The target is the DNA repair and recombination protein RadB.

Target sequence: MDILLPEPFPPFLGPLEPGAVTNLYGEPGSGKTNLCLLATLACIQQGGTVTYLDTEGGFSFARLEQLFPGYKSLLPKINLLQPKDFADQGRMIRALQGTDLVVVDSLSALYRLEFTDNEPRSGEGEARQPANGERRVRSPSVMEANRELSRQLSLLSALARARSIPVLVTSHAFRQWDSGKMEVVGGDAIRYWSKTLLFLEKTSKPGERKATIIKHRSRPEGEATKFLLTQDGIAPAGFRLF

Starting minibinder: HNEEDRIDLTDEQFNAIVDAILELVENGDLEKLEELLDAIEEVASPEDYENLADIAEDHLEIAREARQ

Co-folded model of the target and the binder:
Amino acid sequence: MDILLPEPFPPFLGPLEPGAVTNLYGEPGSGKTNLCLLATLACIQQGGTVTYLDTEGGFSFARLEQLFPGYKSLLPKINLLQPKDFADQGRMIRALQGTDLVVVDSLSALYRLEFTDNEPRSGEGEARQPANGERRVRSPSVMEANRELSRQLSLLSALARARSIPVLVTSHAFRQWDSGKMEVVGGDAIRYWSKTLLFLEKTSKPGERKATIIKHRSRPEGEATKFLLTQDGIAPAGFRLF
Amino acid sequence: HNEEDRIDLTDEQFNAIVDAILELVENGDLEKLEELLDAIEEVASPEDYENLADIAEDHLEIAREARQ
């Protein structure tokens, strides 16, 4: 079964690669959750089943019906899991059974919460940025979280390969203050375990987003496509709604 | 034993070793997996060794469950 995102993604990316982890990273509102929901619809529309780990709170049956009216009868094909913390996410990933697609939206939200110092947690998922002139110091809690992230990615990668299914994950992005470069939350582990890594960002045009290939086995790195977020999903850039 | 010679793995090294473990489990090459883990036990910090051994056991258990 080929899981295709809508235009303009098929000529740009092809289907989500079976046997591999595809990672979408970007800032809030960059379209990550919309693409996860569209992949889910593409799978269930073909009679497949989906396991969806939702940490972002973006999953809702009302949103799916809005994206694709008349698919409400297919909603039982979705196994929705909502991890409470990063360790719970690991337990759920360890216990995943065969479905035709696995979605983790996001892989990085609960991971970021592991970096809180001994002070009371605020509940924010925002990555800490160093002050001007300050260097980031890696603590033991960061090292432990990175080891667990690697474990979870290895389990997802093994599941994808053993079942020949796509695994779609999302990650937050942050801007490094000293270089200005956009980086993926989860760093080396995300880059290592993701066979396909896409950067999603807003453009200067309302509703328009850009997807850039950062890593891919066969497609040119740096190649990009633009799309519009719409009430019905996405559309190619330059699409006119009458 | 030279405990001061033990190293903390970089993130890149850790991920590469996890990937090697996964490939050996998938190929059923348990003798080479044991040799890899023994080598890691001699070089890496106890915490890194314990994490890698736990990851190896996770994948071995999943592989055994898939055969039943």

All structures and outcomes below are computed rather than measured, so they are plausible but unverified predictions.

## Mutant 1

Taken as a whole, the L9I, D11Q, L22P mutant is predicted to bind less tightly than the reference, initially the starting design. Binder Q11 keeps hydrogen bonding to the target but loses D11's salt bridges to target R138 and R147. Proline gives up L22's packing against target A158 and W193 and may distort binder helix 1. In the binder's loop, I9 preserves the backbone hydrogen bond to target R147.

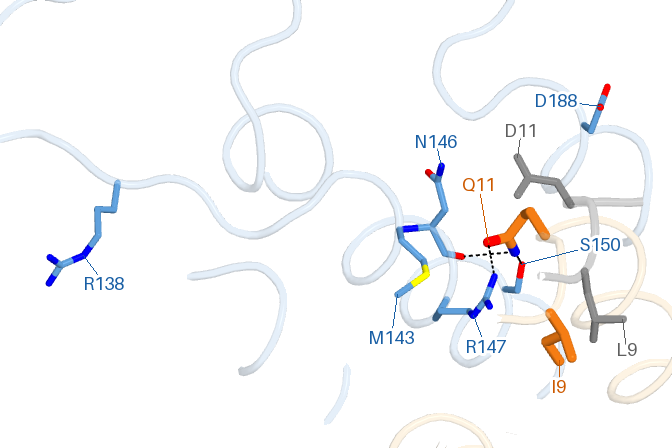
D11Q and L9I, with old side chains in gray, new ones in orange, and target residues including R138, N146 and R147 in blue. These views use one predicted model apiece and draw its polar contacts as dashes; only those that persist from model to model count as bonds in the text.

## Mutant 2

Relative to the reference, E12M with F14L is predicted to make a far poorer binder. Binder position 12 stays peripheral, and L14 lies against target R147 and S150 as F14 did. However, R147 loses its bonds to the binder's L9 backbone and D11 carboxylate. The larger ring may help hold that arginine in place.

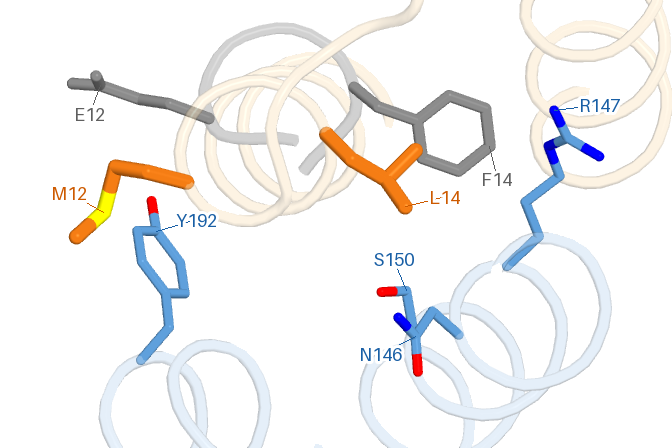
F14L and E12M beside target N146, R147, S150 and Y192.

## Mutant 3

The computed effect of D58Q, E61Q and I62E on binding is strongly negative. The mutant cannot be placed reliably, so its contacts are unknown. In the reference, D58 on binder helix 3 pairs with target R94 and R151, I62 rests against R94, and E61 only grazes it. Losing the charge at 58 or the hydrophobic side chain at 62 could each be costly.

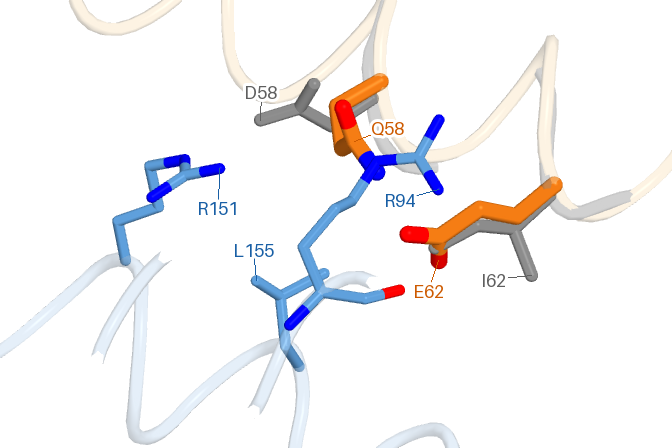
D58Q and I62E laid onto the reference pose, with target R94, R151 and L155.

## Mutant 4

As modelled, N15F, A16K and E65Q add up to a large loss for binding. Binder F15 lies against target D188, A189 and Y192, but its ring cannot replace N15's hydrogen bonds to target S150 and W193, a possible cause. Binder K16 remains marginal, and a new hydrogen bond from Q65 to target R163 apparently fails to compensate.

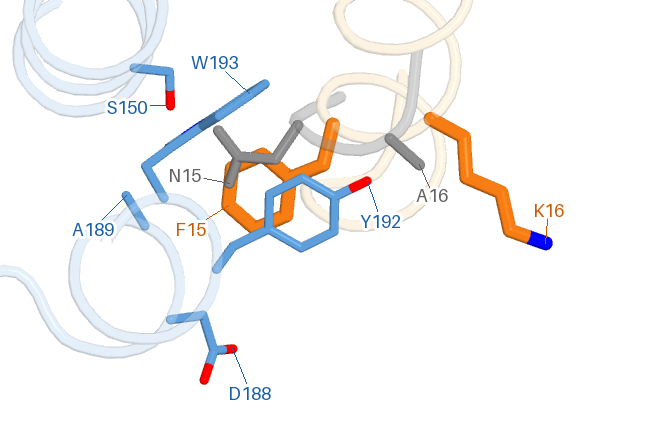
N15F and A16K near target S150, A189, Y192 and W193.

## Mutant 5

The D8V, D19E mutant is expected to bind about as well as the reference. Binder V8 only brushes target M143, where D8 packed. Binder E19 drops D19's hydrogen bond to target Y192 but still lies across Y192 and W193, which may be enough. Neither mutation is kept.

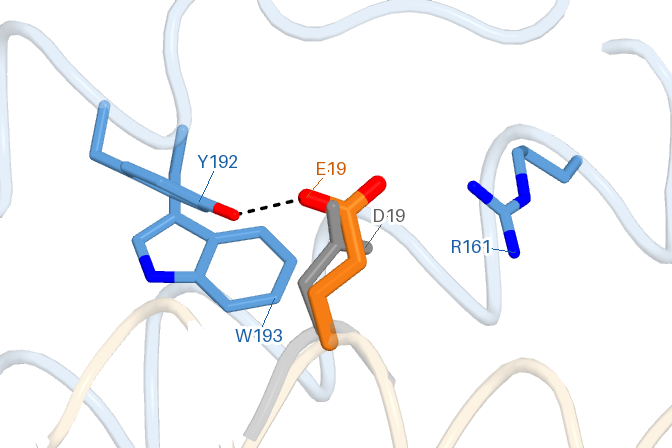
D19E with target R161, Y192 and W193.

## Mutant 6

Taken together, D11F and E12A are predicted to loosen binding. Binder F11 settles against target D188 and A189, removing an awkward pairing of negative charges but forfeiting the salt bridges to target R138 and R147 and the hydrogen bond to N146. Binder A12 loses only a glancing contact. As in mutant 1, an acid at 11 seems to suit the nearby arginines better.

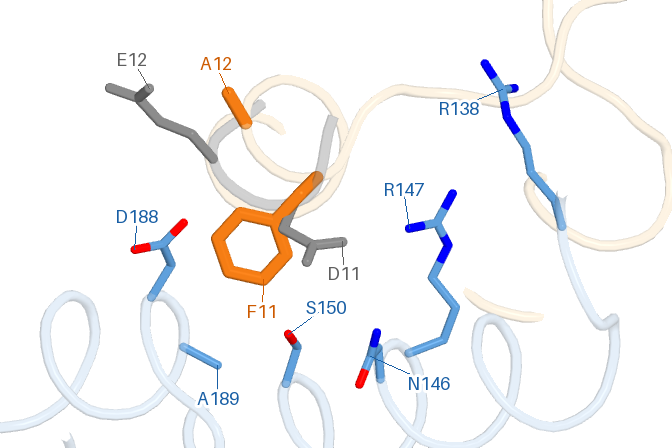
D11F and E12A near target R138, R147, D188 and A189.

## Mutant 7

Compared with the reference, D19E plus K32G is expected to give a poorer binder. Binder E19 gains a salt bridge to target R161, while binder D58 loses one to target R94. Position 32, on binder helix 2, makes no lasting target contact before or after. The contacts offer no clear explanation, though glycine might destabilize that helix.

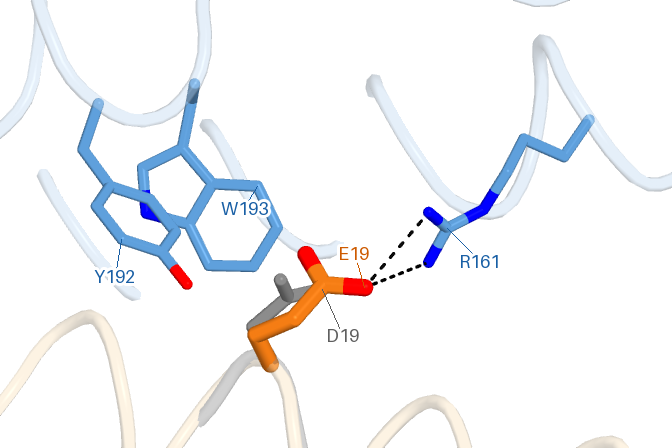
D19E beside target R161, Y192 and W193.

## Mutant 8

The predicted effect of A16E and H59I on binding is positive. Binder E16 packs against target Y192, which alanine hardly reached. Binder I59 trades histidine's contacts with target S154 and L155, including a hydrogen bond, for packing against A158, while binder D58 and I62 now meet L155. A closer hydrophobic fit is plausible, but the two mutations' contributions cannot be separated. Both carry forward into the new reference.

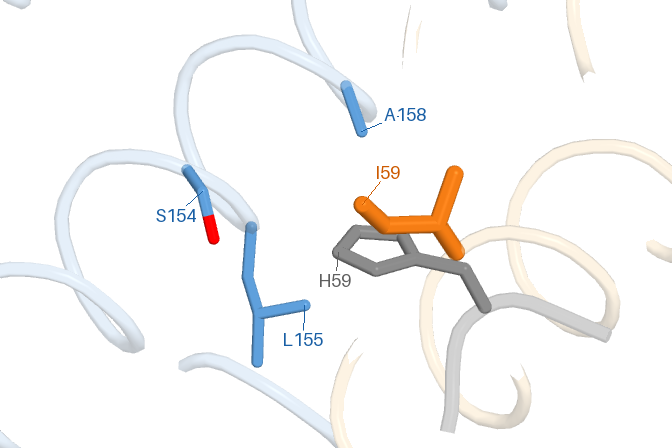
H59I with target S154, L155 and A158.

## Mutant 9

By this prediction, E16Y with A66E is a large loss for binding. Binder Y16 keeps little of glutamate's contact with target Y192. Binder E66 still touches target A162 and adds R163, which also gains a salt bridge to binder E65. These modest shifts do not explain so large a drop.

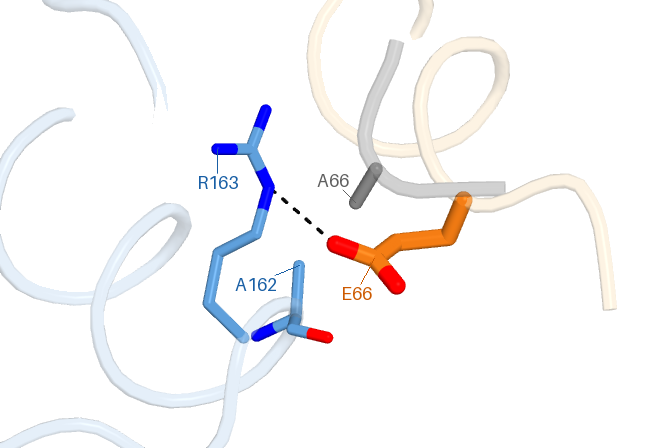
A66E against target A162 and R163.

## Mutant 10

The D8V, D19E, A63F mutant is predicted to bind more avidly than the reference. Binder F63 covers target A158 and A162, where alanine only skimmed A162; such small side chains plausibly leave room for a ring. Binder V8 gains packing against target M143, and E19 keeps the salt bridge to target R161 but loses the Y192 hydrogen bond. D8V with D19E was neutral in mutant 5, which hints at A63F, although the background differs. All three enter the new reference.

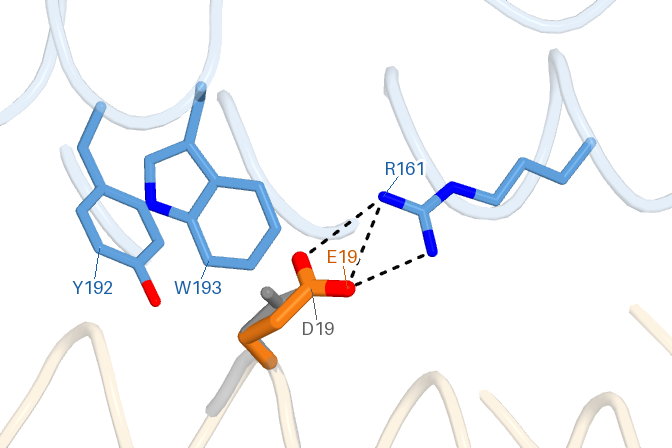
D19E alongside target R161, Y192 and W193.

## Mutant 11

Taken as a set, L9F, D58T and F63N are expected to weaken binding greatly. Binder N63 abandons the ring's contacts with target A158 and A162, and T58 retains its packing but loses the salt bridge to target R151. Either loss could matter. Binder F9 preserves the backbone hydrogen bond to target R147.

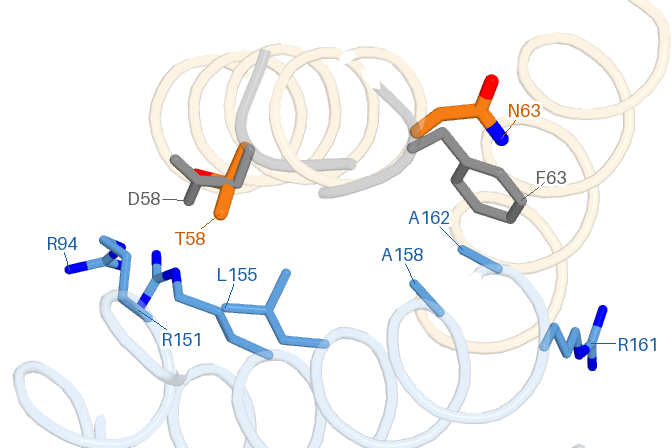
D58T and F63N near target R94, R151, A158 and A162.

## Mutant 12

Against the reference, D48W, I55W and D58S are predicted to make a much poorer binder. Binder W55 extends isoleucine's contact with target R151 to S154 and L155, but W48 and S58 give up salt bridges to target R147 and R151, respectively. R147 also loses its bonds to binder L9 and D11. Added bulk seems a poor substitute for charge pairing here.

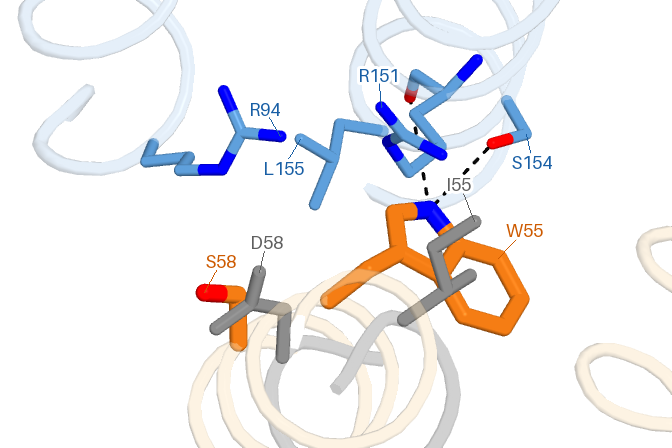
I55W and D58S with target R94, R151, S154 and L155.

## Mutant 13

The modelled effect of V8D, N15Q and I62A on binding is strongly negative. Binder D8 lets go of target M143, and A62 retains target L159 but no longer reaches L155 or A158. Binder Q15 keeps the hydrogen bonds to target S150 and W193, yet both it and binder E16 stop packing against target Y192. Lost packing at several sites may explain the result.

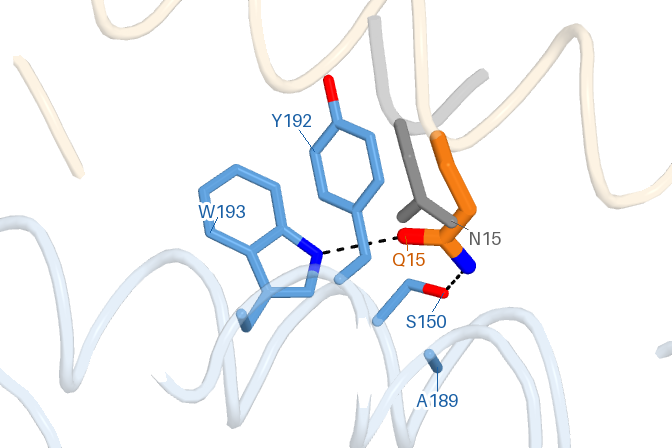
N15Q among target S150, A189, Y192 and W193.

## Mutant 14

As computed, I55M, D58F and I62L amount to a loss for binding. Binder M55 picks up target L155 as L62 loses it. Binder F58 still lies against target R94 and L155 but cannot form the salt bridge to R151, again suggesting that the charge at 58 matters.

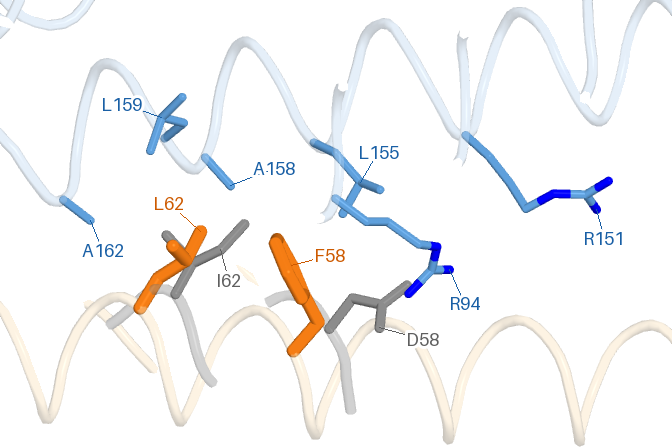
I62L and D58F near target R94, R151, L155, A158 and L159.

## Mutant 15

The V8L, L9F, E65R mutant is expected to bind about as well as the reference. Binder L8 maintains the contact with target M143, F9 keeps the backbone hydrogen bond to target R147, and position 65 remains on the fringe. The main contacts appear undisturbed, and the reference stands.

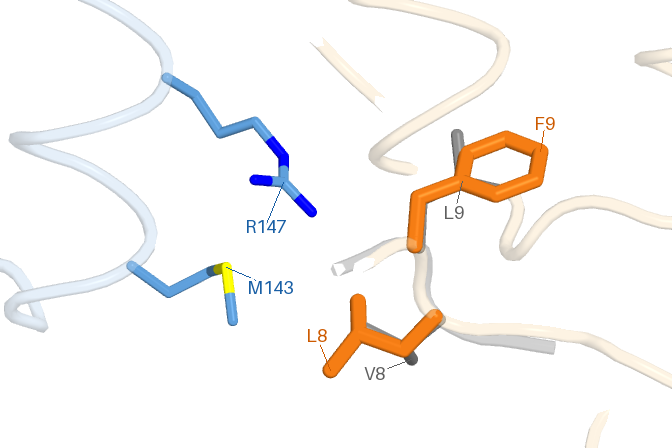
V8L and L9F beside target M143 and R147.

## What the predictions favor

The best design is mutant 10, which carries D8V, A16E, D19E, H59I and A63F and is predicted to bind far better than the start.

Final sequence: HNEEDRIVLTDEQFNEIVEAILELVENGDLEKLEELLDAIEEVASPEDYENLADIAEDILEIFREARQ

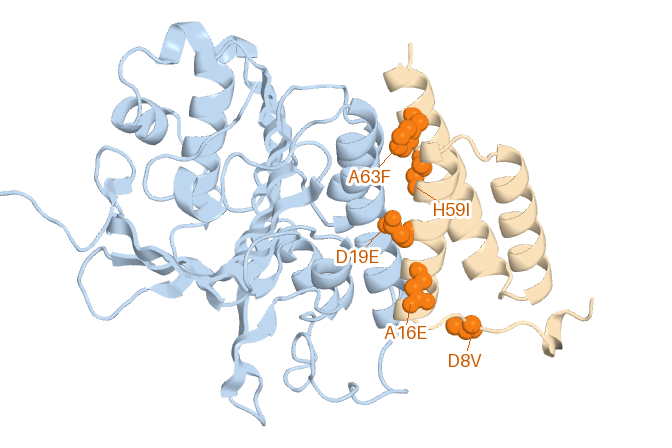
The final complex, with the target pale blue, the binder pale orange, and side chains that differ from the start as orange spheres.

Because mutations came in groups, preferences at single positions are inferences. The predictions favor acids facing the target's arginines: binder D11 and D48 at R147, D58 at R151, and E19 and E26 at R161. On binder helix 1, they favor F14 against target R147, the compact amide of N15 bonding to target S150 and W193, E16 against target Y192, and hydrophobic V18 and L22 against W193. On binder helix 3, they favor hydrophobic I59, I62 and F63 over the target's patch of L155, A158, L159 and A162.

Binder positions 8, 9 and 65 look more tolerant, with 9 bonding through its backbone. The predictions argue against removing the acid at 11 or 58, replacing N15, putting small or polar residues at 62 or 63, and introducing proline or glycine into the helices.